The target is an MmcQ/YjbR family DNA-binding protein from Actinomycetes.

Target sequence: MVTGDDVREIVSGLPRAYEALVRDRAKFRVGRIVFLSLSPDETVMGFGYPKEEREALVAGEPDKFMMPIPSDMRYQWVRARLSALDYEELRELIVDSWRMCVPKKVWAEYLEKNPS

Starting minibinder sequence: SELLEKLLDLVEEDGYISPELVEKVSKNPDYLIIAVIFLEELRKGATFAEAVDAAQKALPNMTPLQIVDAVEDIFVAQMDEEVEDYLEELRNQ

Predicted complex (target, then binder):
Amino acid sequence: MVTGDDVREIVSGLPRAYEALVRDRAKFRVGRIVFLSLSPDETVMGFGYPKEEREALVAGEPDKFMMPIPSDMRYQWVRARLSALDYEELRELIVDSWRMCVPKKVWAEYLEKNPS
Amino acid sequence: SELLEKLLDLVEEDGYISPELVEKVSKNPDYLIIAVIFLEELRKGATFAEAVDAAQKALPNMTPLQIVDAVEDIFVAQMDEEVEDYLEELRNQ
Repeated sequence: MVTGDDVREIVSGLPRAYEALVRDRAKFRVGRIVFLSLSPDETVMGFGYPKEEREALVAGEPDKFMMPIPSDMRYQWVRARLSALDYEELRELIVDSWRMCVPKKVWAEYLEKNPS
Repeated sequence: SELLEKLLDLVEEDGYISPELVEKVSKNPDYLIIAVIFLEELRKGATFAEAVDAAQKALPNMTPLQIVDAVEDIFVAQMDEEVEDYLEELRNQ
């Protein structure tokens, strides 16, 4: 079972990524873009994911993934239950969301230093 | 084509749009214009509202809401506070 501490550990290694507390929850950004969020009790993680693919993701693993809340439906976004993830899955979801917000040279260098 | 080259240069420098979304954006002339304008305006430190105004001047047949919808399709992740603030201001007009 992964936690918000595991999320912060992974994000701390991502170039240009930082945490900001916005009202009642943690959000993780690159510049002006939010690529990750935690619910206030840190049991649910929001992350970047293509709109065209998210319904299939949720339908395929509904115990693990959820559609965004109504106000987030307009974004390329989806949610996961942290209790349903292992660490390897968590890292892949976070890194995949983050790499879409940084240039190729930045994420390619990260992957060379952090092979799977 | 000139605009696509401009987009590729901006993404190479700053990111914010995945390679997959660049391909989608390149197939829609309005999206391409909006993406370039937004990345240029964000680089300058413009507010979200200023970036929407700039895009609307380039695409006068689109409403501000249509431009916001396009921005949300173009970018992988969220500019959630900025978009929410803008939409609230728009409703109050």

All structures and outcomes here are computed predictions, with no binding measured.

Problem: How does the A77R mutant stack up against the starting design on predicted binding?

Solution: Behind it. The binder's Ala77 sits in a loop and rests against target Phe35 and Trp77, whereas the arginine cannot be placed with confidence. A long, charged side chain probably suits this aromatic patch poorly. The starting design remains the template, the best design so far and the one that receives each edit.

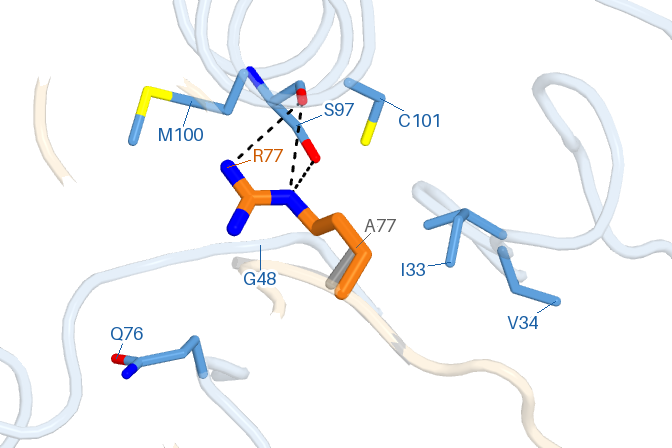
A77R near target Ile33, Val34 and Met100, with the old side chain gray, the new one orange and target residues blue. The close-ups each come from a single predicted structure, whose polar contacts are dashed; some don't hold up in repeat predictions, and the text doesn't count them.

Problem: Is Q78Y expected to enhance or reduce affinity?

Solution: It is expected to enhance it greatly. In the same binder loop, Gln78 makes a backbone hydrogen bond with target Val34 and lies against Tyr75 and Trp77. Tyrosine trades these contacts for packing on target Ile33, while the binder's Met79 moves from Ile33 to target Arg29 and Arg32. The gain plausibly comes from the loop settling differently along the target strand, with a ring covering the hydrophobic isoleucine. This mutant becomes the template.

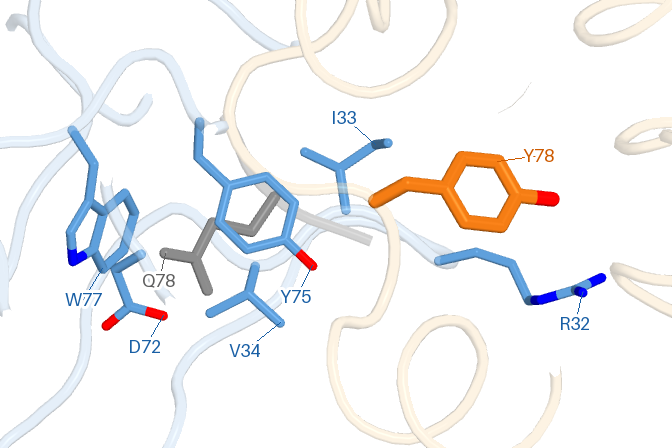
Q78Y with target Ile33, Val34, Tyr75 and Trp77.

Problem: Which label fits the prediction for D14E: beneficial, detrimental or neutral?

Solution: Detrimental. Asp14, in the binder's first helix, only grazes target Arg16, Cys101 and Pro103, and the longer glutamate does the same. The contacts do not explain the loss. Asp14 stays.

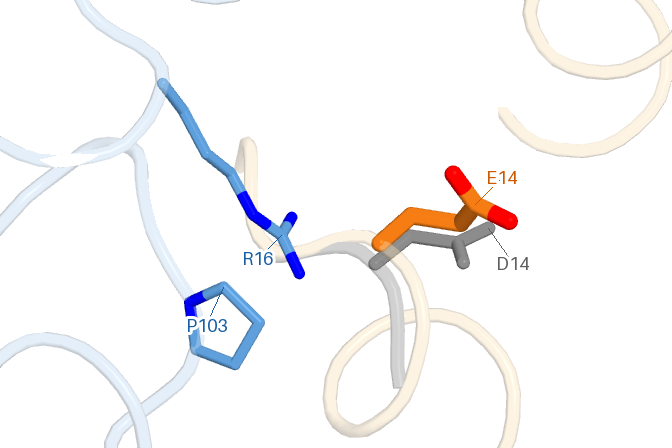
D14E beside target Arg16 and Pro103.

Problem: Is predicted binding diminished in the M79L mutant?

Solution: Yes, it is diminished. The binder's loop residue Met79 lies along target Arg29 and Arg32 and shares a backbone hydrogen bond with the latter. Leucine loses that bond and merely brushes target Arg32 and Tyr75. Flexible, unbranched methionine may fit between the arginines in a way that branched leucine cannot. The template keeps Met79.

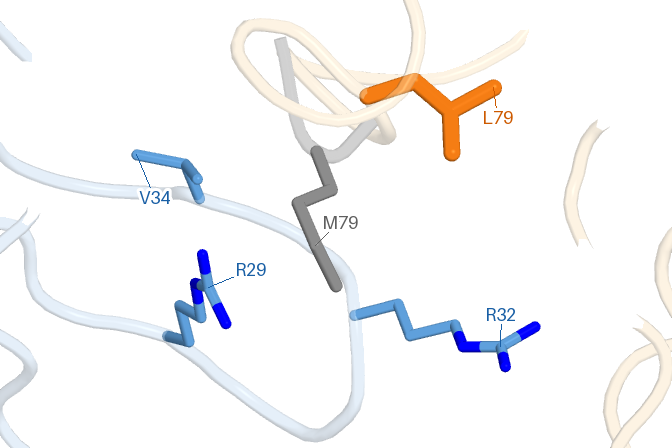
M79L with target Arg29, Arg32 and Val34.

Problem: What is the binding verdict on E82Y?

Solution: Unfavorable, with much weaker predicted binding. Glu82, in the binder's sixth helix, forms a salt bridge with target Arg32, while tyrosine finds no lasting contact. Losing the negative charge beside this basic residue is the likely cost, and the edit is dropped.

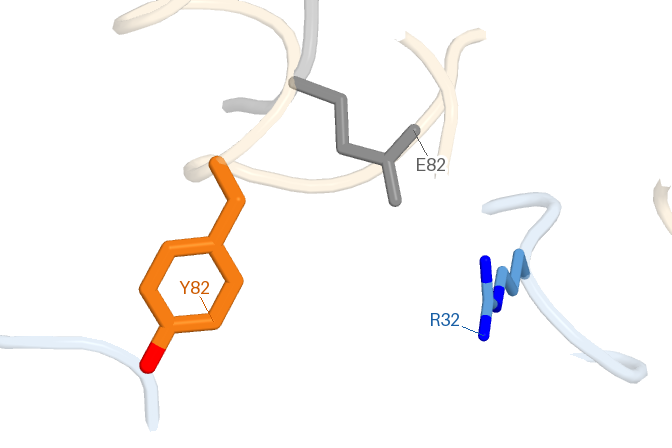
E82Y next to target Arg32.

Problem: How does the E72G mutant compare with the template on predicted binding?

Solution: It comes out ahead. Glu72, in the binder's fifth helix, presses against target Arg74 and Tyr75 and forms a salt bridge with the arginine. Glycine has only glancing contact with these two and with target Lys51 and Gln76. Since giving up a salt bridge helps, the side chain may have been obstructing a better fit of the surrounding surfaces. E72G joins Q78Y in the template.

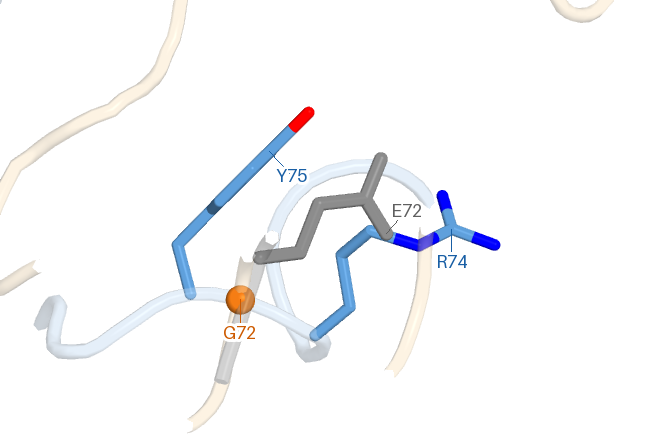
E72G opposite target Arg74 and Tyr75.

Problem: Is D80W expected to raise or lower affinity?

Solution: It is expected to do neither. Asp80, at the start of the binder's sixth helix, pairs its charge with target Arg29. Tryptophan instead spreads over target Val34, Asp72, Tyr75 and Trp77. The new packing may roughly repay the lost salt bridge, and the template is unchanged.

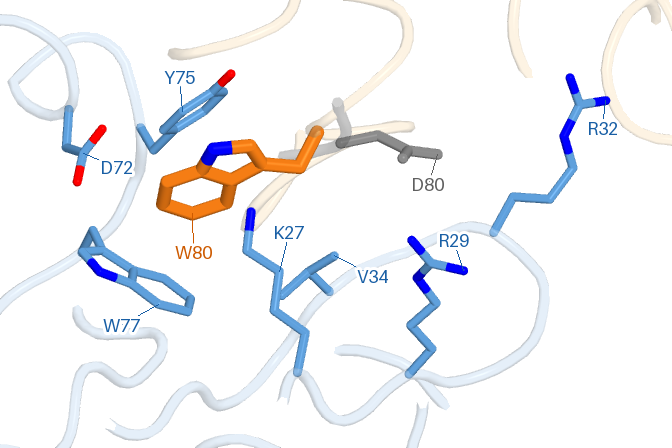
D80W among target Arg29, Val34, Asp72, Tyr75 and Trp77.

Problem: Is A77I best labelled beneficial, detrimental or neutral for modelled binding?

Solution: Beneficial. In the current template, the binder's Ala77 holds the backbone hydrogen bond to target Val34 and touches Phe35. Isoleucine keeps the bond and nestles against target Val34, Tyr75 and Trp77, so a larger hydrophobic side chain seems to fill this site better. Elsewhere, binder Lys24 gains packing against target Glu52, and binder Asp80 against target Lys27 and Val34. A77I is carried forward with Q78Y and E72G.

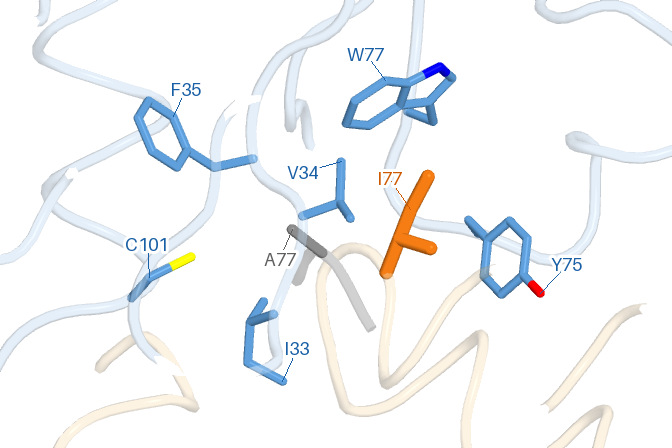
A77I with target Val34, Phe35, Tyr75 and Trp77.

Problem: Does F75Q diminish predicted binding?

Solution: Yes, sharply. At this binder loop position, both phenylalanine and glutamine only skim target Ile33 and Gln76, but contacts shift elsewhere. Binder Met79 loses its backbone bond to target Arg32 and moves onto Tyr75 and Trp77. Binder Val76 and Lys24 lose their packing against target Trp77 and Glu52, respectively, although binder Asp73 gains a backbone bond to target Arg74. Phe75 may therefore brace the binding loop while hardly meeting the target itself. It is retained.

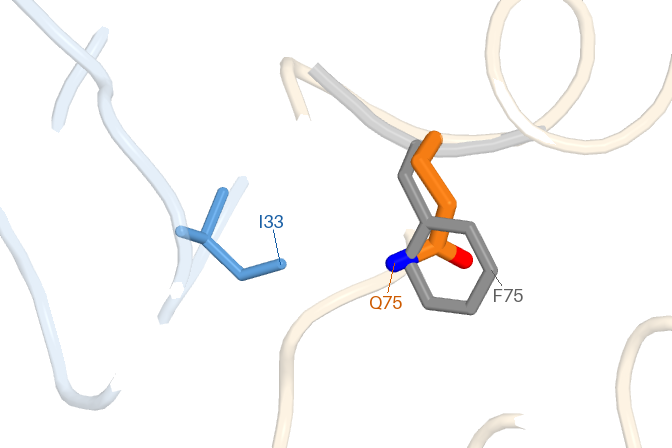
F75Q near target Ile33.

Problem: What is the verdict on binding for G15L?

Solution: Unfavorable, as binding is predicted to be far weaker. The binder's loop residue Gly15 lightly touches target Cys101, Val102 and Pro103, and leucine grazes only Cys101. Next door, binder Tyr16 loses its packing against target Val30 and its backbone bond with Cys101, and binder Lys24 no longer packs against target Glu52. Glycine probably permits a backbone shape or close approach that positions Tyr16. Gly15 stays.

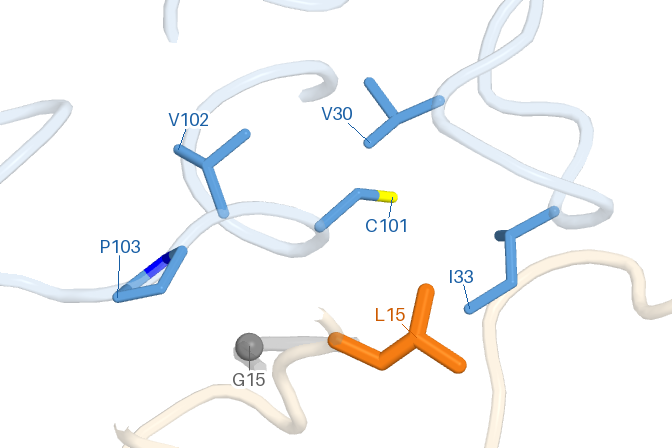
G15L with target Val30, Cys101, Val102 and Pro103.

Problem: Where does the D80I mutant stand against the template on predicted binding?

Solution: Far behind it. The binder's Asp80 now forms salt bridges with target Lys27 and Arg29 and sits against Lys27 and Val34. Isoleucine touches target Lys27 and Tyr75 but cannot pair with either charge, and a new contact between binder Phe75 and target Ile33 does not rescue it. D80W also removes the charge, yet is neutral on an earlier template. Perhaps its broad ring compensates better, or Asp80 matters more once it also engages Lys27. The aspartate is kept.

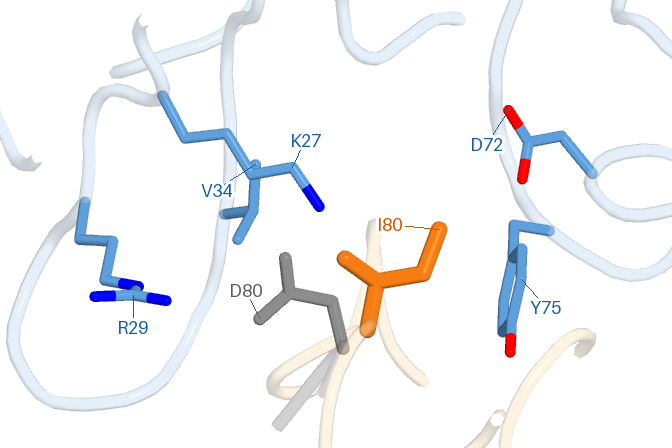
D80I among target Lys27, Arg29, Val34 and Tyr75.

Problem: Should E81D be expected to enhance affinity or reduce it?

Solution: Neither, as predicted affinity is about the same. Glu81, in the binder's sixth helix, forms a salt bridge with target Lys27 and leans on Val22. The shorter aspartate keeps the bridge without the valine contact, which suggests that charge matters more than reach here. The template retains Glu81.

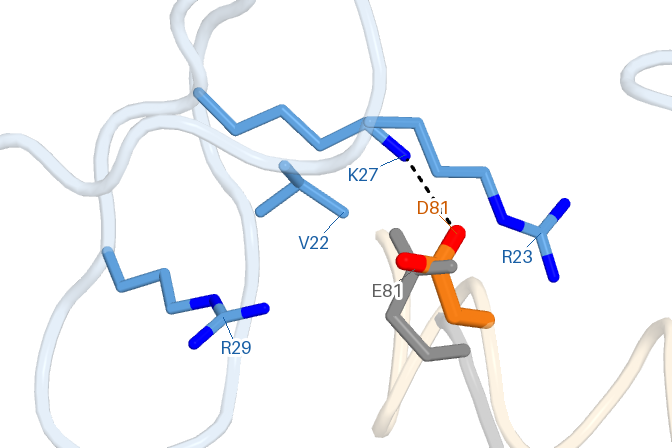
E81D with target Val22, Arg23, Lys27 and Arg29.

Problem: Which describes the predicted effect of G72H: beneficial, detrimental or neutral?

Solution: Strongly detrimental. Where the binder's glycine scarcely meets the target, histidine hydrogen-bonds with target Lys51 and Gln76 through backbone atoms and lies against Arg74 and Tyr75. Binder Val76 also gains contact with target Gln76, and binder Tyr78 gains packing and a backbone bond with target Val34. However, binder Tyr16 loses its packing on target Val30 and its backbone bond to Cys101, and binder Ser18 loses its backbone bond to target Met100. The added bulk may tilt the binder, gaining local contacts at the expense of another patch. Gly72 remains.

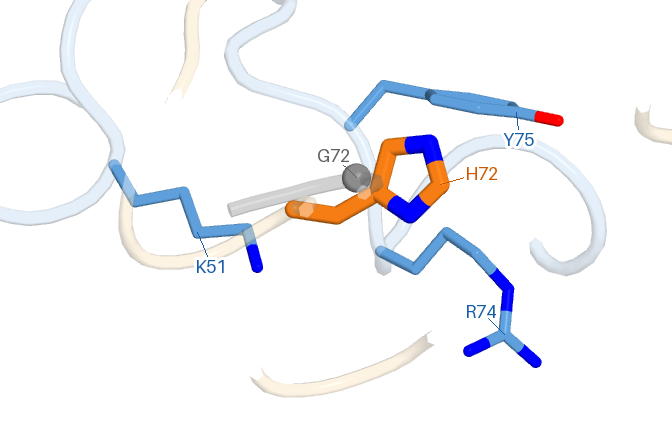
G72H facing target Lys51, Arg74 and Tyr75.

Problem: Is modelled binding diminished in the E84D mutant?

Solution: No, it is essentially undiminished. Neither acid makes a persistent target contact from this position in the binder's sixth helix, so shortening the side chain presumably disturbs little. The edit is not adopted.

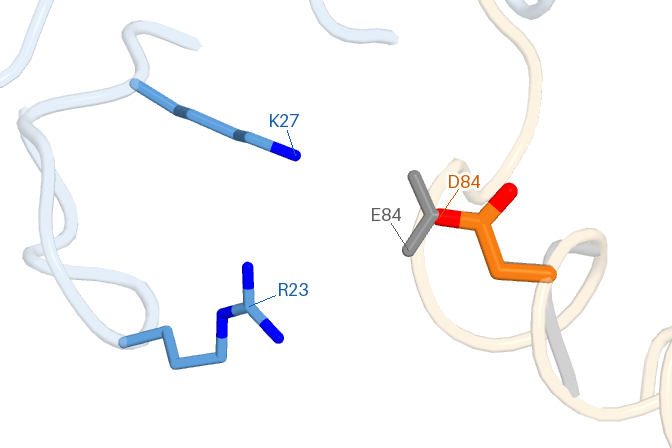
E84D with target Arg23 and Lys27.

Problem: What binding verdict does G72W receive?

Solution: Unfavorable, with a large drop in predicted binding. Unlike glycine, tryptophan packs against target Arg74 and Tyr75, but Arg74 loses its contact with binder Val68 and its salt bridge with binder Asp69. Binder Lys24 stops packing against target Glu52, and binder Glu84 comes close to the like-charged target Asp72. The large ring appears to displace more useful interactions, so the template keeps glycine.

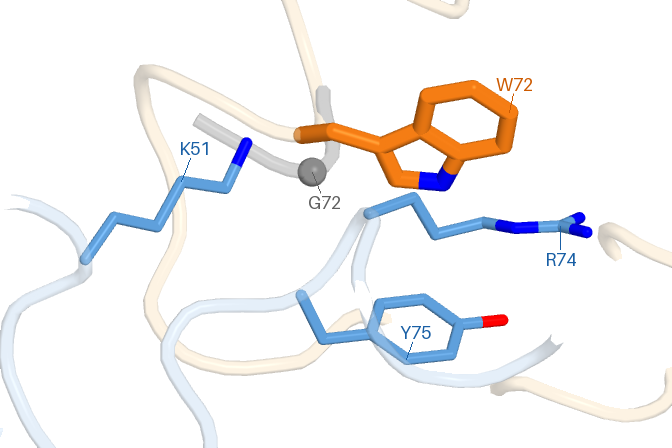
G72W beside target Lys51, Arg74 and Tyr75.

Problem: How does the G72Q mutant stack up against the template on computed binding?

Solution: Far behind it. Glutamine also rests on target Arg74 and Tyr75, while binder Val68, Lys24 and Asp80 lose their packing against target Arg74, Glu52 and Lys27, respectively. Glutamate, histidine, tryptophan and glutamine differ in chemistry, yet all occupy this spot and all fare worse than glycine. That points to size as the likely problem, and Gly72 stays.

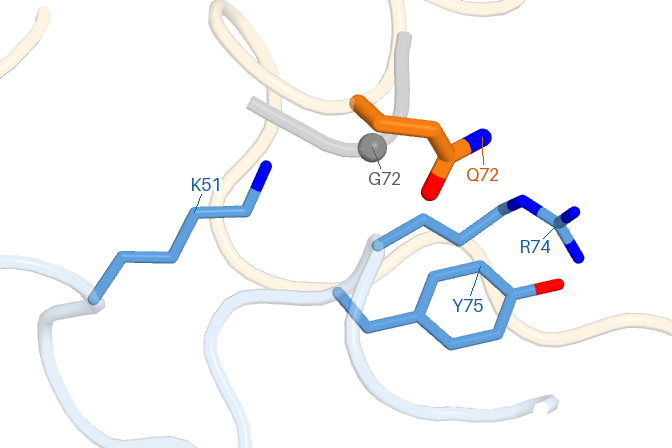
G72Q near target Lys51, Arg74 and Tyr75.

Problem: Is I77Y expected to be affinity-enhancing or affinity-reducing?

Solution: It is expected to be reducing. Like the binder's Ile77, tyrosine bonds to the backbone of target Val34 and packs against Val34, Tyr75 and Trp77. It adds a hydrogen bond to target Asp72, while binder Phe75 gains contact with target Ile33 and binder Val76 a backbone bond with target Gln76. These gains do not account for the decline, though the larger, more polar side chain may fit less comfortably. Ile77 is kept.

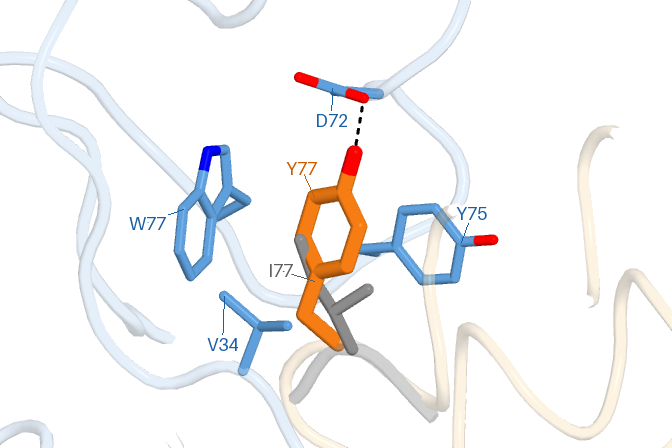
I77Y with target Val34, Asp72, Tyr75 and Trp77.

The best design overall is E72G/A77I/Q78Y. It is predicted to bind far better than the starting design, and its interface is modelled with confidence.

Final sequence: SELLEKLLDLVEEDGYISPELVEKVSKNPDYLIIAVIFLEELRKGATFAEAVDAAQKALPNMTPLQIVDAVGDIFVIYMDEEVEDYLEELRNQ

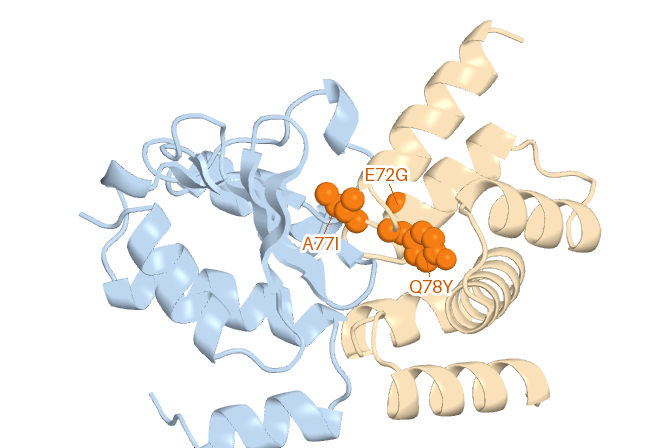
The final complex, with the target pale blue, the binder pale orange and the E72G/A77I/Q78Y positions as orange spheres.

Against this target, the predictions favor a binder loop that runs along target Arg32 to Val34, held by backbone hydrogen bonds from binder positions 77 and 79. Isoleucine is the best residue tried at 77, beside target Tyr75 and Trp77. Tyrosine suits 78, over target Ile33, and methionine is preferred to leucine at 79. A second patch places binder Tyr16 and Ser18 against target Cys101 and Met100.

They also favor acids facing the target's basic residues: binder Asp80 for Lys27 and Arg29, either acid at binder position 81 for Lys27, and binder Glu82 for Arg32. Binder position 72 does best as glycine, apparently leaving target Arg74 room to meet binder Val68 and Asp69. The binder's Gly15 and Phe75 are worth preserving despite their faint contacts. The changes to avoid are added bulk at 15 or 72, glutamate at 14, glutamine at 75, arginine or tyrosine at 77, and removing the charge at 80 or 82 without ample packing in return.